Edits to a nanobody against a plant GDSL esterase/lipase

The target is a GDSL esterase/lipase from Rhynchospora pubera, possibly a single domain of it: MERSVKFSLVELIDQGAKTVVVAGNIPIGCQPKYLIINGKSKGHSSYDPSTGCIEKYNRLSRHHNSLLLEAIKKLRIKYRDAKIIYADIYKPIIDFIRFPQRYGFTSKPLVVCCGTSHEFNWPGREYNWDLLRQCGTPNVTACQNPSTYVNWDGMCFTEATNRYVANSWLKGPYADPPILDASRHSLYGVAARYFLIELT

The starting nanobody, numbered sequentially like the target, is: QVQLQESGGGLVQAGGSLRLSCAASGSIGRIIVSGWYRQAPGKEREFVAAILSNGRTIYADSVKGRFTISRDNAKNTVYLQMNSLKPEDTAVYYCAVLVRTRRDTTYWGQGTQVTVSS

The two are predicted to dock like this:
């Protein structure tokens, strides 16, 4: 059974959900996994110079998010008594990478906290991550201050990054409308429960 | 689950050759990266070679020009051809594969011993 079929947005609304939060896609061209697997020499025109991310993969993410937004606009017309919230994860992640000092991140935001690049001539060395070795295995160690890193490892964000994204959805500007408009329940608890349900 | 079985290790004289194989079985899905690591006694496990799904190969400097990684997708098998072997190549060689899942997962083989005598 597909998870998306089980918790489709239409089915949730038909079953009585009044507020649904729909998250967009991350900038996948900024993911250390993609940077290592699909990366090319620094300075190549396929990179965004302001982020160091692979532009063609970020274009794919933006296209997905554009199609999702168009679908949400149509559903808002059809289900006028439901609150359908678009939660943008793309823009805040780009902002953290473009302006890391604003958020207390290091000047190299694509470097991961838990990694091991210094031991090998491995193409992930500039990101501090080995594609095949996971955090917690020998010589793959966490940084001292995870709250100053955007990425935990090659696949996951840090708790700090997730917290900044969640706050941007609760209060704005990266949710349309902001989740805190749902004033009938504890704002934190309501957002957490609905977010998990709506994604599936 | 993915199971990896290494074979082809053994004892060889310096200057000789060995070919290691790593056959993947089980719920294999899409393999993104296949690679070889090695570990000598008292040392940490170190990278040897990898082959990416797009065919790109990567080698540690210490083996470049002597070792060749290749794969047979029909057999879900990755190979390491080791030529011009040196005593410092003596180690347990481990196969690893990164499989595309919801959380990409690395699987490891049990290792095969390679011993290069002088």
């Amino acid at each position: 059974m597909e998870r998306s079929v089980k918790f489709s947005l239409v089915e949730l609304i038909d079953q009585g959900a009044k507020t649904v939060v729909v998250a967009g896609n991350i900038p996948i061209g900024c993911q250390p996994k993609y940077l290592i697997i699909n990366g090319k020499s620094k300075g190549h025109s396929s990179y965004d110079p302001s982020t160091g991310c692979i532009e063609k993969y970020n274009r794919l993410s933006r296209h997905h998010n554009s199609l999702l937004l168009e679908a949400i606009k149509k559903l808002r017309i059809k289900y006028r008594d439901a609150k359908i919230i678009y939660a943008d994860i793309y823009k805040p992640i780009i902002d953290f990478i473009r302006f890391p000092q604003r958020y207390g991140f290091t000047s190299k935001p694509l470097v991961v906290c838990c990694g091991t690049s210094h031991e090998f001539n491995w193409p992930g060395r500039e990101y501090n991550w080995d594609l095949l070795r996971q955090c917690g295995t020998p010589n793959v160690t966490a940084c001292q201050n995870p709250s100053t890193y955007v990425n935990w490892d090659g696949m996951c964000f840090t708790e700090a990054t997730n917290r900044y994204v969640a706050n941007s959805w609760l209060k704005g500007p990266y949710a349309d409308p902001p989740i805190l408009d749902a004033s009938r329940h504890s704002l934190y608890g309501v957002a957490a429960r609905y977010f998990l349900i709506e994604l599936t | 689950q993915v199971q990896l079985q290494e074979s082809g290790g053994g004892l060889v004289q310096a200057g000789g050759s060995l070919r290691l194989s790593c056959a993947a079985s089980g719920s294999i899905g899409r393999i993104i990266v296949s690679g070889w690591y090695r570990q000598a006694p008292g040392k940490e496990r170190e990278f040897v070679a990898a082959i990416l799904s797009n065919g790109r190969t990567i080698y540690a400097d210490s083996v470049k020009g002597r070792f060749t990684i290749s794969r047979d997708n029909a057999k879900n098998t990755v190979y390491l051809q080791m030529n011009s072997l040196k005593p410092e190549d003596t180690a347990v060689y481990y196969c690893a594969v990164l499989v595309r899942t919801r959380r990409d997962t690395t699987y490891w083989g049990q290792g095969t011993q390679v011993t290069v005598s002088s």

All structures and outcomes here come from computational prediction, and none has been measured.

Trial 1 puts tyrosine in place of both Val33 in CDR1 and Leu98 in CDR3. Against the baseline, initially the starting nanobody, the pair is predicted to lose on binding. Val33 rests against target Leu132, while Leu98 grazes target Leu131 and Leu132. The variant cannot be reliably placed on the target, perhaps because the phenolic rings crowd this hydrophobic patch.

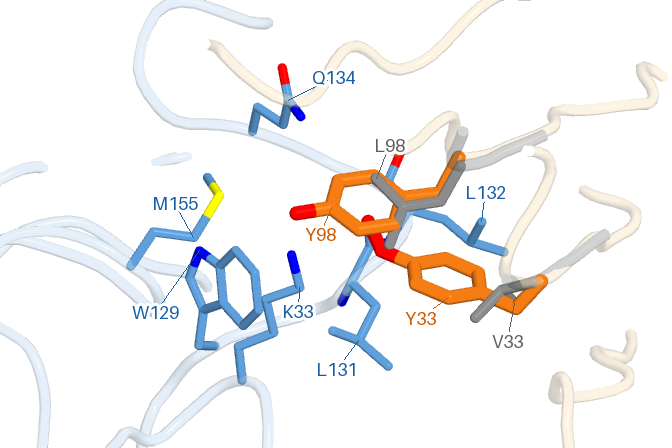
Tyr33 and Tyr98 near target Leu131 and Leu132, with old side chains gray, new ones orange and target residues blue. The close-ups each come from a single predicted structure, whose polar contacts are dashed; the text follows the consensus of the predictions, so the two can differ.

In trial 2, tyrosine in place of Ile58 in CDR2, with lysine for Arg100 and serine for Thr106 in CDR3, is predicted to boost binding. Tyr58 extends the contact with target Pro123 to Trp122, both good partners for an aromatic ring. Ser106 keeps threonine's hydrogen bond to the target's Leu132 backbone and adds hydrogen bonding to Gln134. Lys100, like arginine, sits near the similarly charged target Lys33. No edit can be credited alone, and all three enter the baseline.

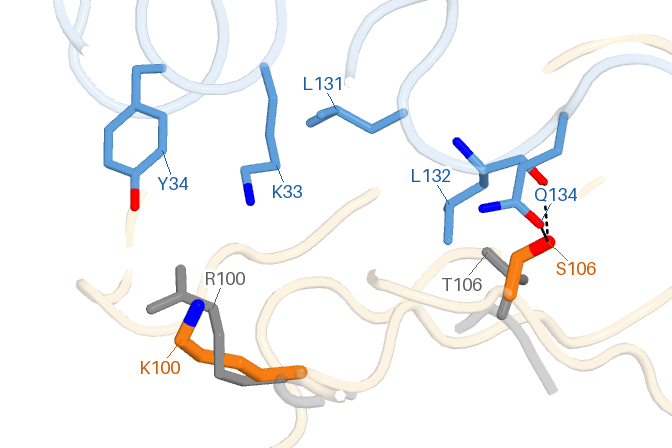
Ser106 and Lys100 with target Lys33, Leu132 and Gln134.

The effect of trial 3, tryptophan in place of Val33 and glutamine in place of Ser34, is a large predicted drop in target engagement. Val33 lies against target Leu131 and Leu132, and Ser34 only brushes the latter. No dependable binding mode emerges. As in trial 1, an aromatic ring may be too big for position 33, though it is never tested alone.

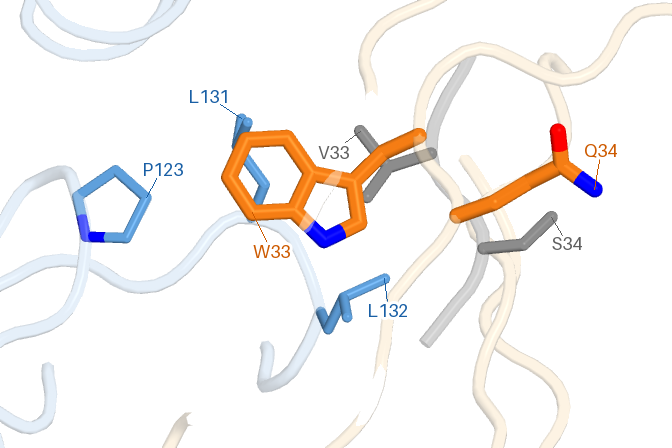
Trp33 and Gln34 near target Leu131 and Leu132.

If the binder takes on tryptophan in place of Leu52, isoleucine for Tyr58 and glutamate for Leu98 in trial 4, its engagement is expected to be severely impaired. The edits replace contacts with target Ile37, the Trp122 and Pro123 pair, and Leu131, respectively, and the variant's position becomes uncertain. The starting design tolerates Ile58, so suspicion falls on the bulky indole or on the charge beside a target leucine.

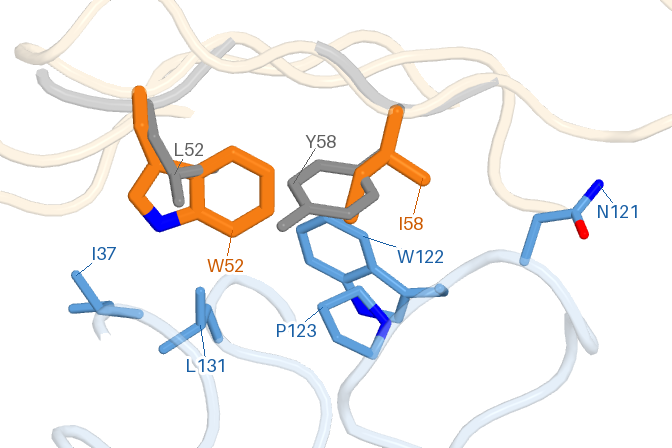
Trp52 and Ile58 laid onto the baseline pose, near target Ile37, Trp122 and Pro123.

Against the baseline, leucine in place of Ala50 in CDR2 and threonine in place of Leu98 are predicted to tie on binding in trial 5. Leu50 keeps contact with target Trp122 and also reaches Leu132, while Thr98 trades packing against target Leu131 for a hydrogen bond to its backbone. Binder Asn54 gains a hydrogen bond, but Arg45, Phe47 and Asp104 lose contacts. Gains and losses may cancel, and the baseline stands.

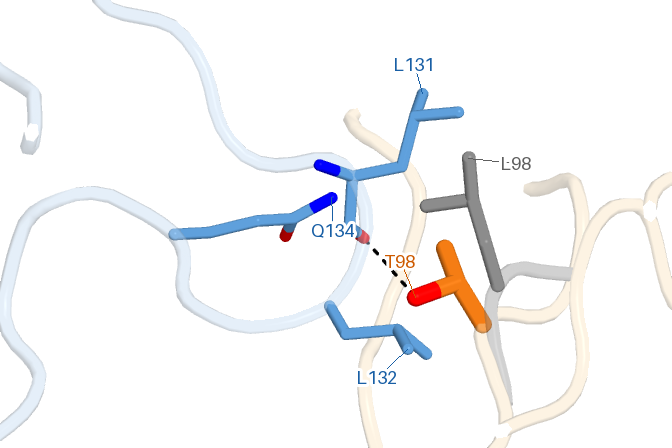
Thr98 beside target Leu131 and Leu132.

Swapped into the baseline in trial 6, arginine in place of Thr105 and threonine in place of Ser106 leave predicted binding about the same. Position 105 merely skims target Gln134 either way. Thr106 still bonds to the target's Leu132 backbone but lacks serine's hydrogen bonding to Gln134, which suggests that this bonding is not essential. Neither edit is kept.

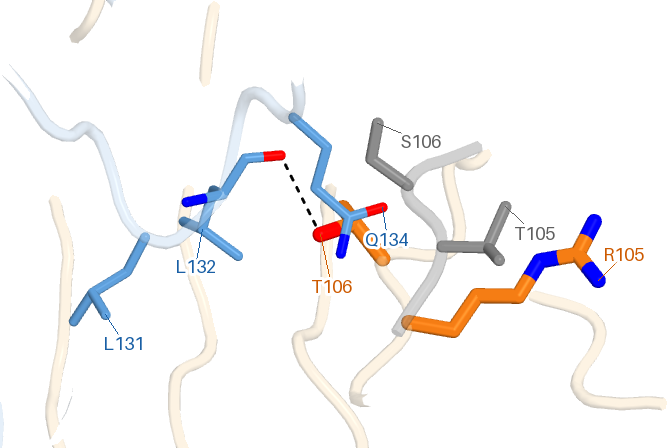
Thr106 and Arg105 with target Leu132 and Gln134.

The effect of trial 7, leucine in place of Asp104 and asparagine in place of Thr105 in CDR3, is reduced engagement in the prediction. Leu104 still touches target Met155, but aspartate's salt bridge to target Lys33 and its backbone hydrogen bond to Gln134 disappear. Position 105 remains peripheral, so the missing charge is the likelier cause.

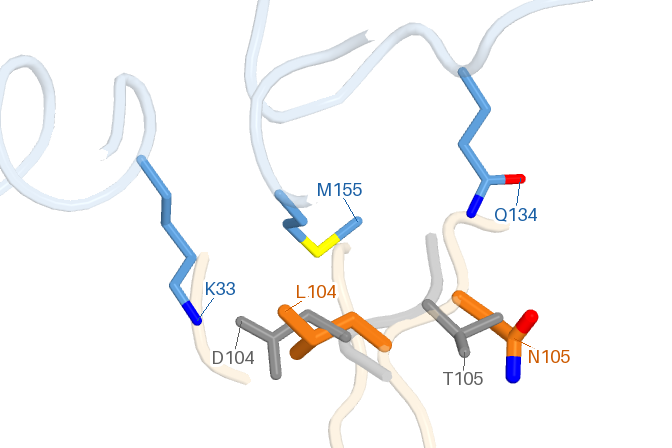
Leu104 and Asn105 near target Lys33, Gln134 and Met155.

If the binder takes on methionine in place of Ile32 in CDR1 and aspartate in place of Ser106 in trial 8, engagement is expected to fall sharply. Ile32 has only a glancing contact with target Ile37, whereas Ser106 nestles against target Leu132 and Gln134. The prediction settles on no clear arrangement. Aspartate cannot ordinarily donate a hydrogen bond and is costly to bury, which may explain this, although methionine could contribute.

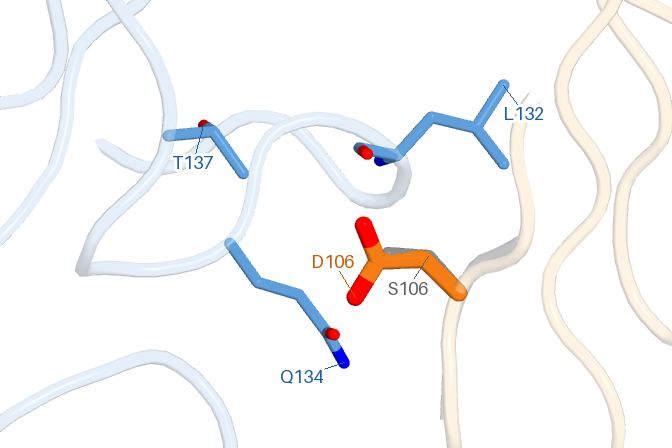
Asp106 laid onto the baseline pose, near target Leu132 and Gln134.

In trial 9, tryptophan in place of both Asn54 and Lys100, with leucine for Asp104, is predicted to lose heavily on binding. The edits remove a like charge near target Lys33, but also the salt bridge to it, and put bulk where Asn54 grazes target Ile37. The complex cannot be modelled with confidence. Leu104 alone probably does not explain this, since the trial 7 variant still docks.

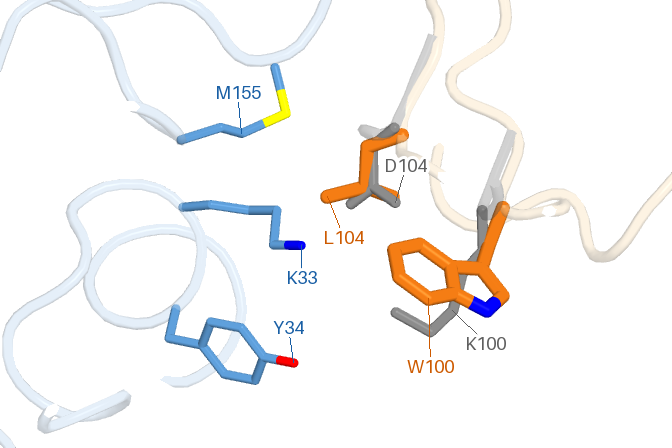
Leu104 and Trp100 laid onto the baseline pose, near target Lys33 and Met155.

Swapped into the baseline in trial 10, isoleucine in place of Ser34 and tyrosine in place of Ser106 impair predicted binding. Position 34 stays marginal. Tyr106 spreads over target Leu131, Leu132, Gln134 and Met155 and bonds to the Leu131 backbone, but serine's hydrogen bonds are gone, as is the one from binder Asp104 to target Gln134. Broader packing apparently does not compensate for disturbing this polar network.

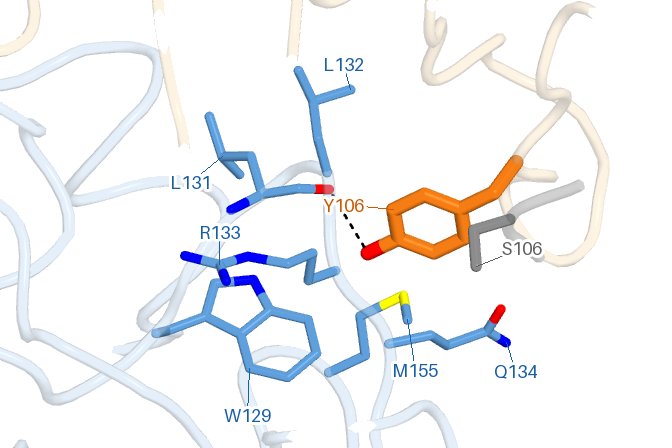
Tyr106 among target Leu131, Leu132, Gln134 and Met155.

The effect of trial 11, aspartate in place of Asn54 in CDR2 and isoleucine in place of Val99 in CDR3, is improved engagement in the prediction. Position 54 shifts its light contact from target Ile37 to Lys42, a suitable neighbor for a negative charge. Binder Arg56 gains a hydrogen bond to target Ser41, while Leu52 leaves Ile37. Position 99 has no consistent contact before or after, so aspartate is the more plausible contributor. Both edits join the baseline.

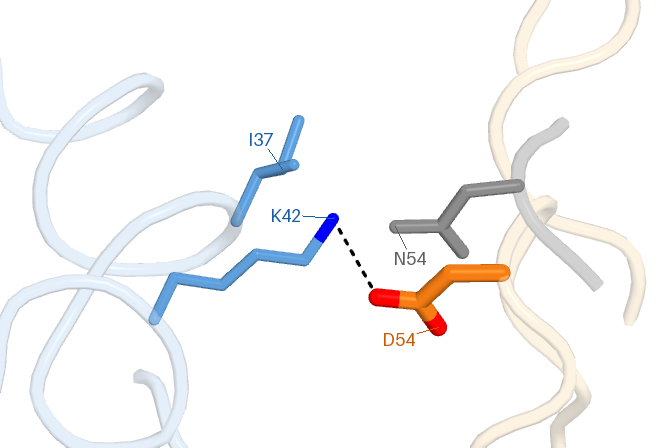
Asp54 with target Ile37 and Lys42.

If the binder takes on valine in place of Asp54, asparagine for Tyr59 and isoleucine for Ala96 in trial 12, its engagement is expected to weaken. Val54 removes the charge near target Lys42, and position 59 stays at the edge of target Asn121. Ile96 meets target Leu132 as alanine does, but binder Ser106 loses its packing there and its hydrogen bonding to target Gln134. The larger CDR3 residue may be displacing it, although binder Lys100 does gain contact with target Glu198.

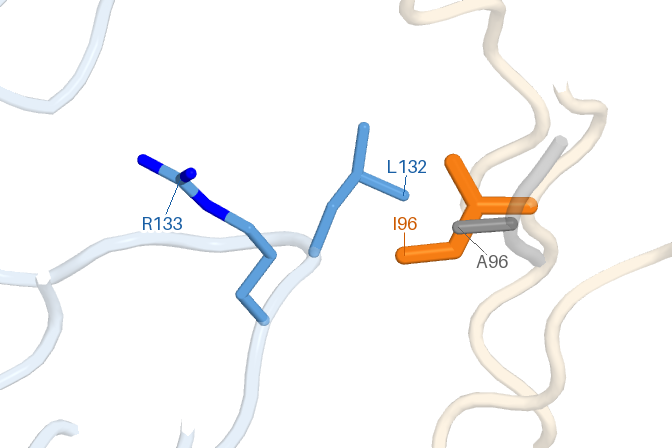
Ile96 beside target Leu132 and Arg133.

Against the baseline, trial 13, with leucine in place of Asp54, proline for Leu98 and phenylalanine for Ser106, is predicted to lose badly on binding. The nanobody adopts a different orientation. Leu54 has no lasting contact, Pro98 moves from target Leu131 to Leu132 and Arg133, and Phe106 meets target Trp122, Leu132 and Arg133 without serine's hydrogen bonds. Proline's backbone constraint or the ring's bulk may disrupt the CDR3 fit.

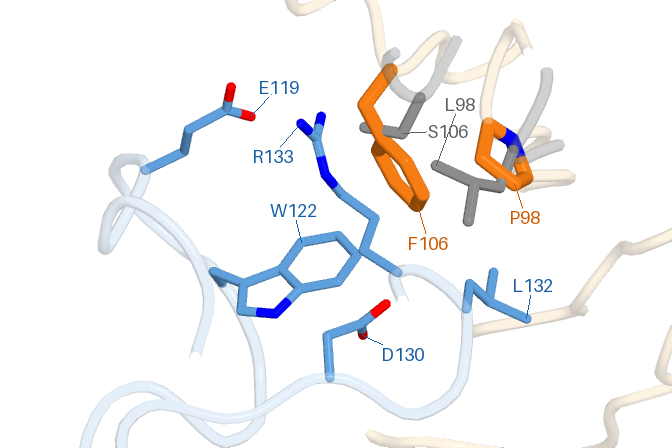
Phe106 and Pro98 near target Trp122, Leu132 and Arg133, with the old binder laid onto the new pose.

Swapped into the baseline in trial 14, methionine in place of Ser34 and serine in place of Thr105 lower predicted binding. Met34 gives up a faint contact with target Leu132, and Ser105 skims target Gln134 as before. These contacts do not explain the decline.

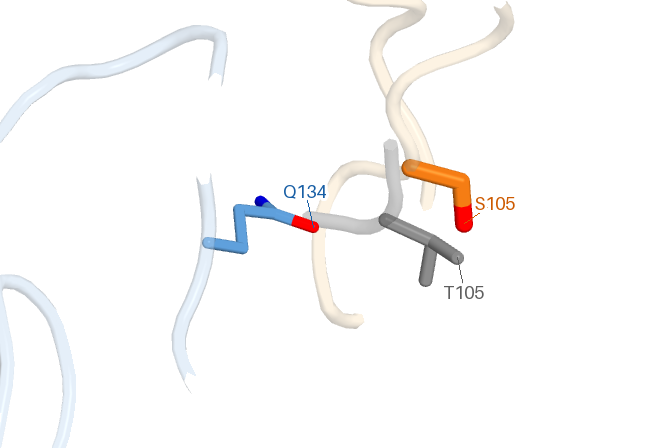
Ser105 beside target Gln134.

The effect of trial 15, leucine in place of Arg30, threonine for Asp104 and asparagine for Thr105, is a predicted reduction in engagement. Position 30 in CDR1 makes no steady contact either way. Thr104 retains target Met155 but loses the Lys33 salt bridge and the backbone bond to Gln134. This echoes trial 7 and again points to the charge, though both variants also carry Asn105.

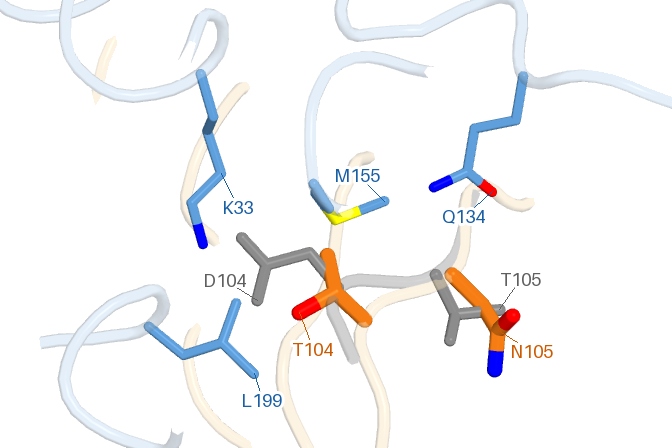
Thr104 and Asn105 near target Lys33, Gln134 and Met155.

If the binder takes on phenylalanine in place of Leu52 in CDR2 and glycine in place of Thr101 in CDR3 in trial 16, its engagement is expected to be enhanced. Leu52 now leans only on target Trp122, whereas Phe52 spans Ile37, Trp122 and Leu131, plausibly filling the hydrophobic space between them. Position 101 has no persistent contact, though glycine could alter the loop's shape. Both edits are kept.

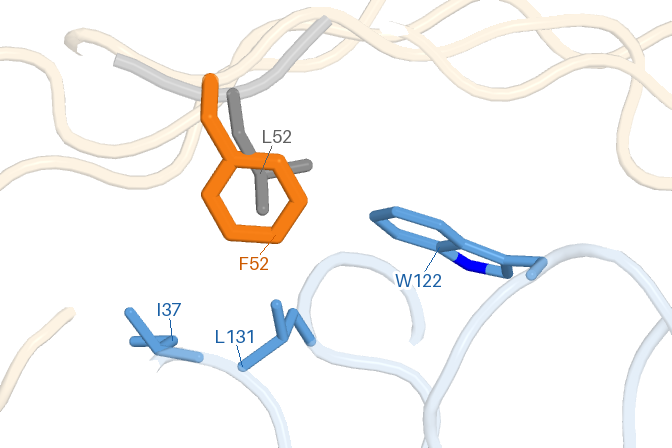
Phe52 among target Ile37, Trp122 and Leu131.

The best design overall combines trials 2, 11 and 16 and is predicted to bind far better than the start: QVQLQESGGGLVQAGGSLRLSCAASGSIGRIIVSGWYRQAPGKEREFVAAIFSDGRTYYADSVKGRFTISRDNAKNTVYLQMNSLKPEDTAVYYCAVLIKGRRDTSYWGQGTQVTVSS

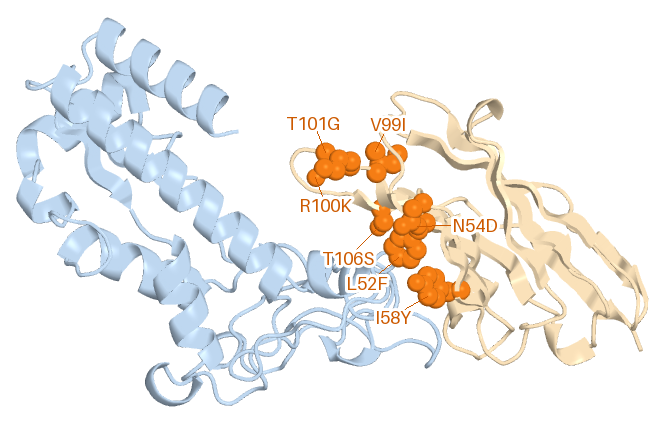
The final complex, with the target pale blue, the binder pale orange and side chains that differ from the start as orange spheres.

The predictions favor a close fit around the target loop from Asp130 to Gln134. Compact hydrophobic side chains at binder positions 33, 96 and 98 cover its leucines, and a small hydroxyl residue, serine or threonine, suits position 106. Framework residues Tyr37, Arg45 and Trp108, never edited, also hydrogen-bond to this loop. Aromatic rings are favored at binder positions 52 and 58, where phenylalanine and tyrosine join Phe47 around target Trp122. Aspartates at binder positions 54 and 104 form salt bridges with target Lys42 and Lys33 in the final model.

The predictions disfavor variants with aromatic bulk at binder positions 33, 98 or 106, tryptophan at 52, an acidic residue at 98 or 106, a larger side chain at 34, or no negative charge at 104. Because every trial combines edits, these preferences are inferences about individual positions.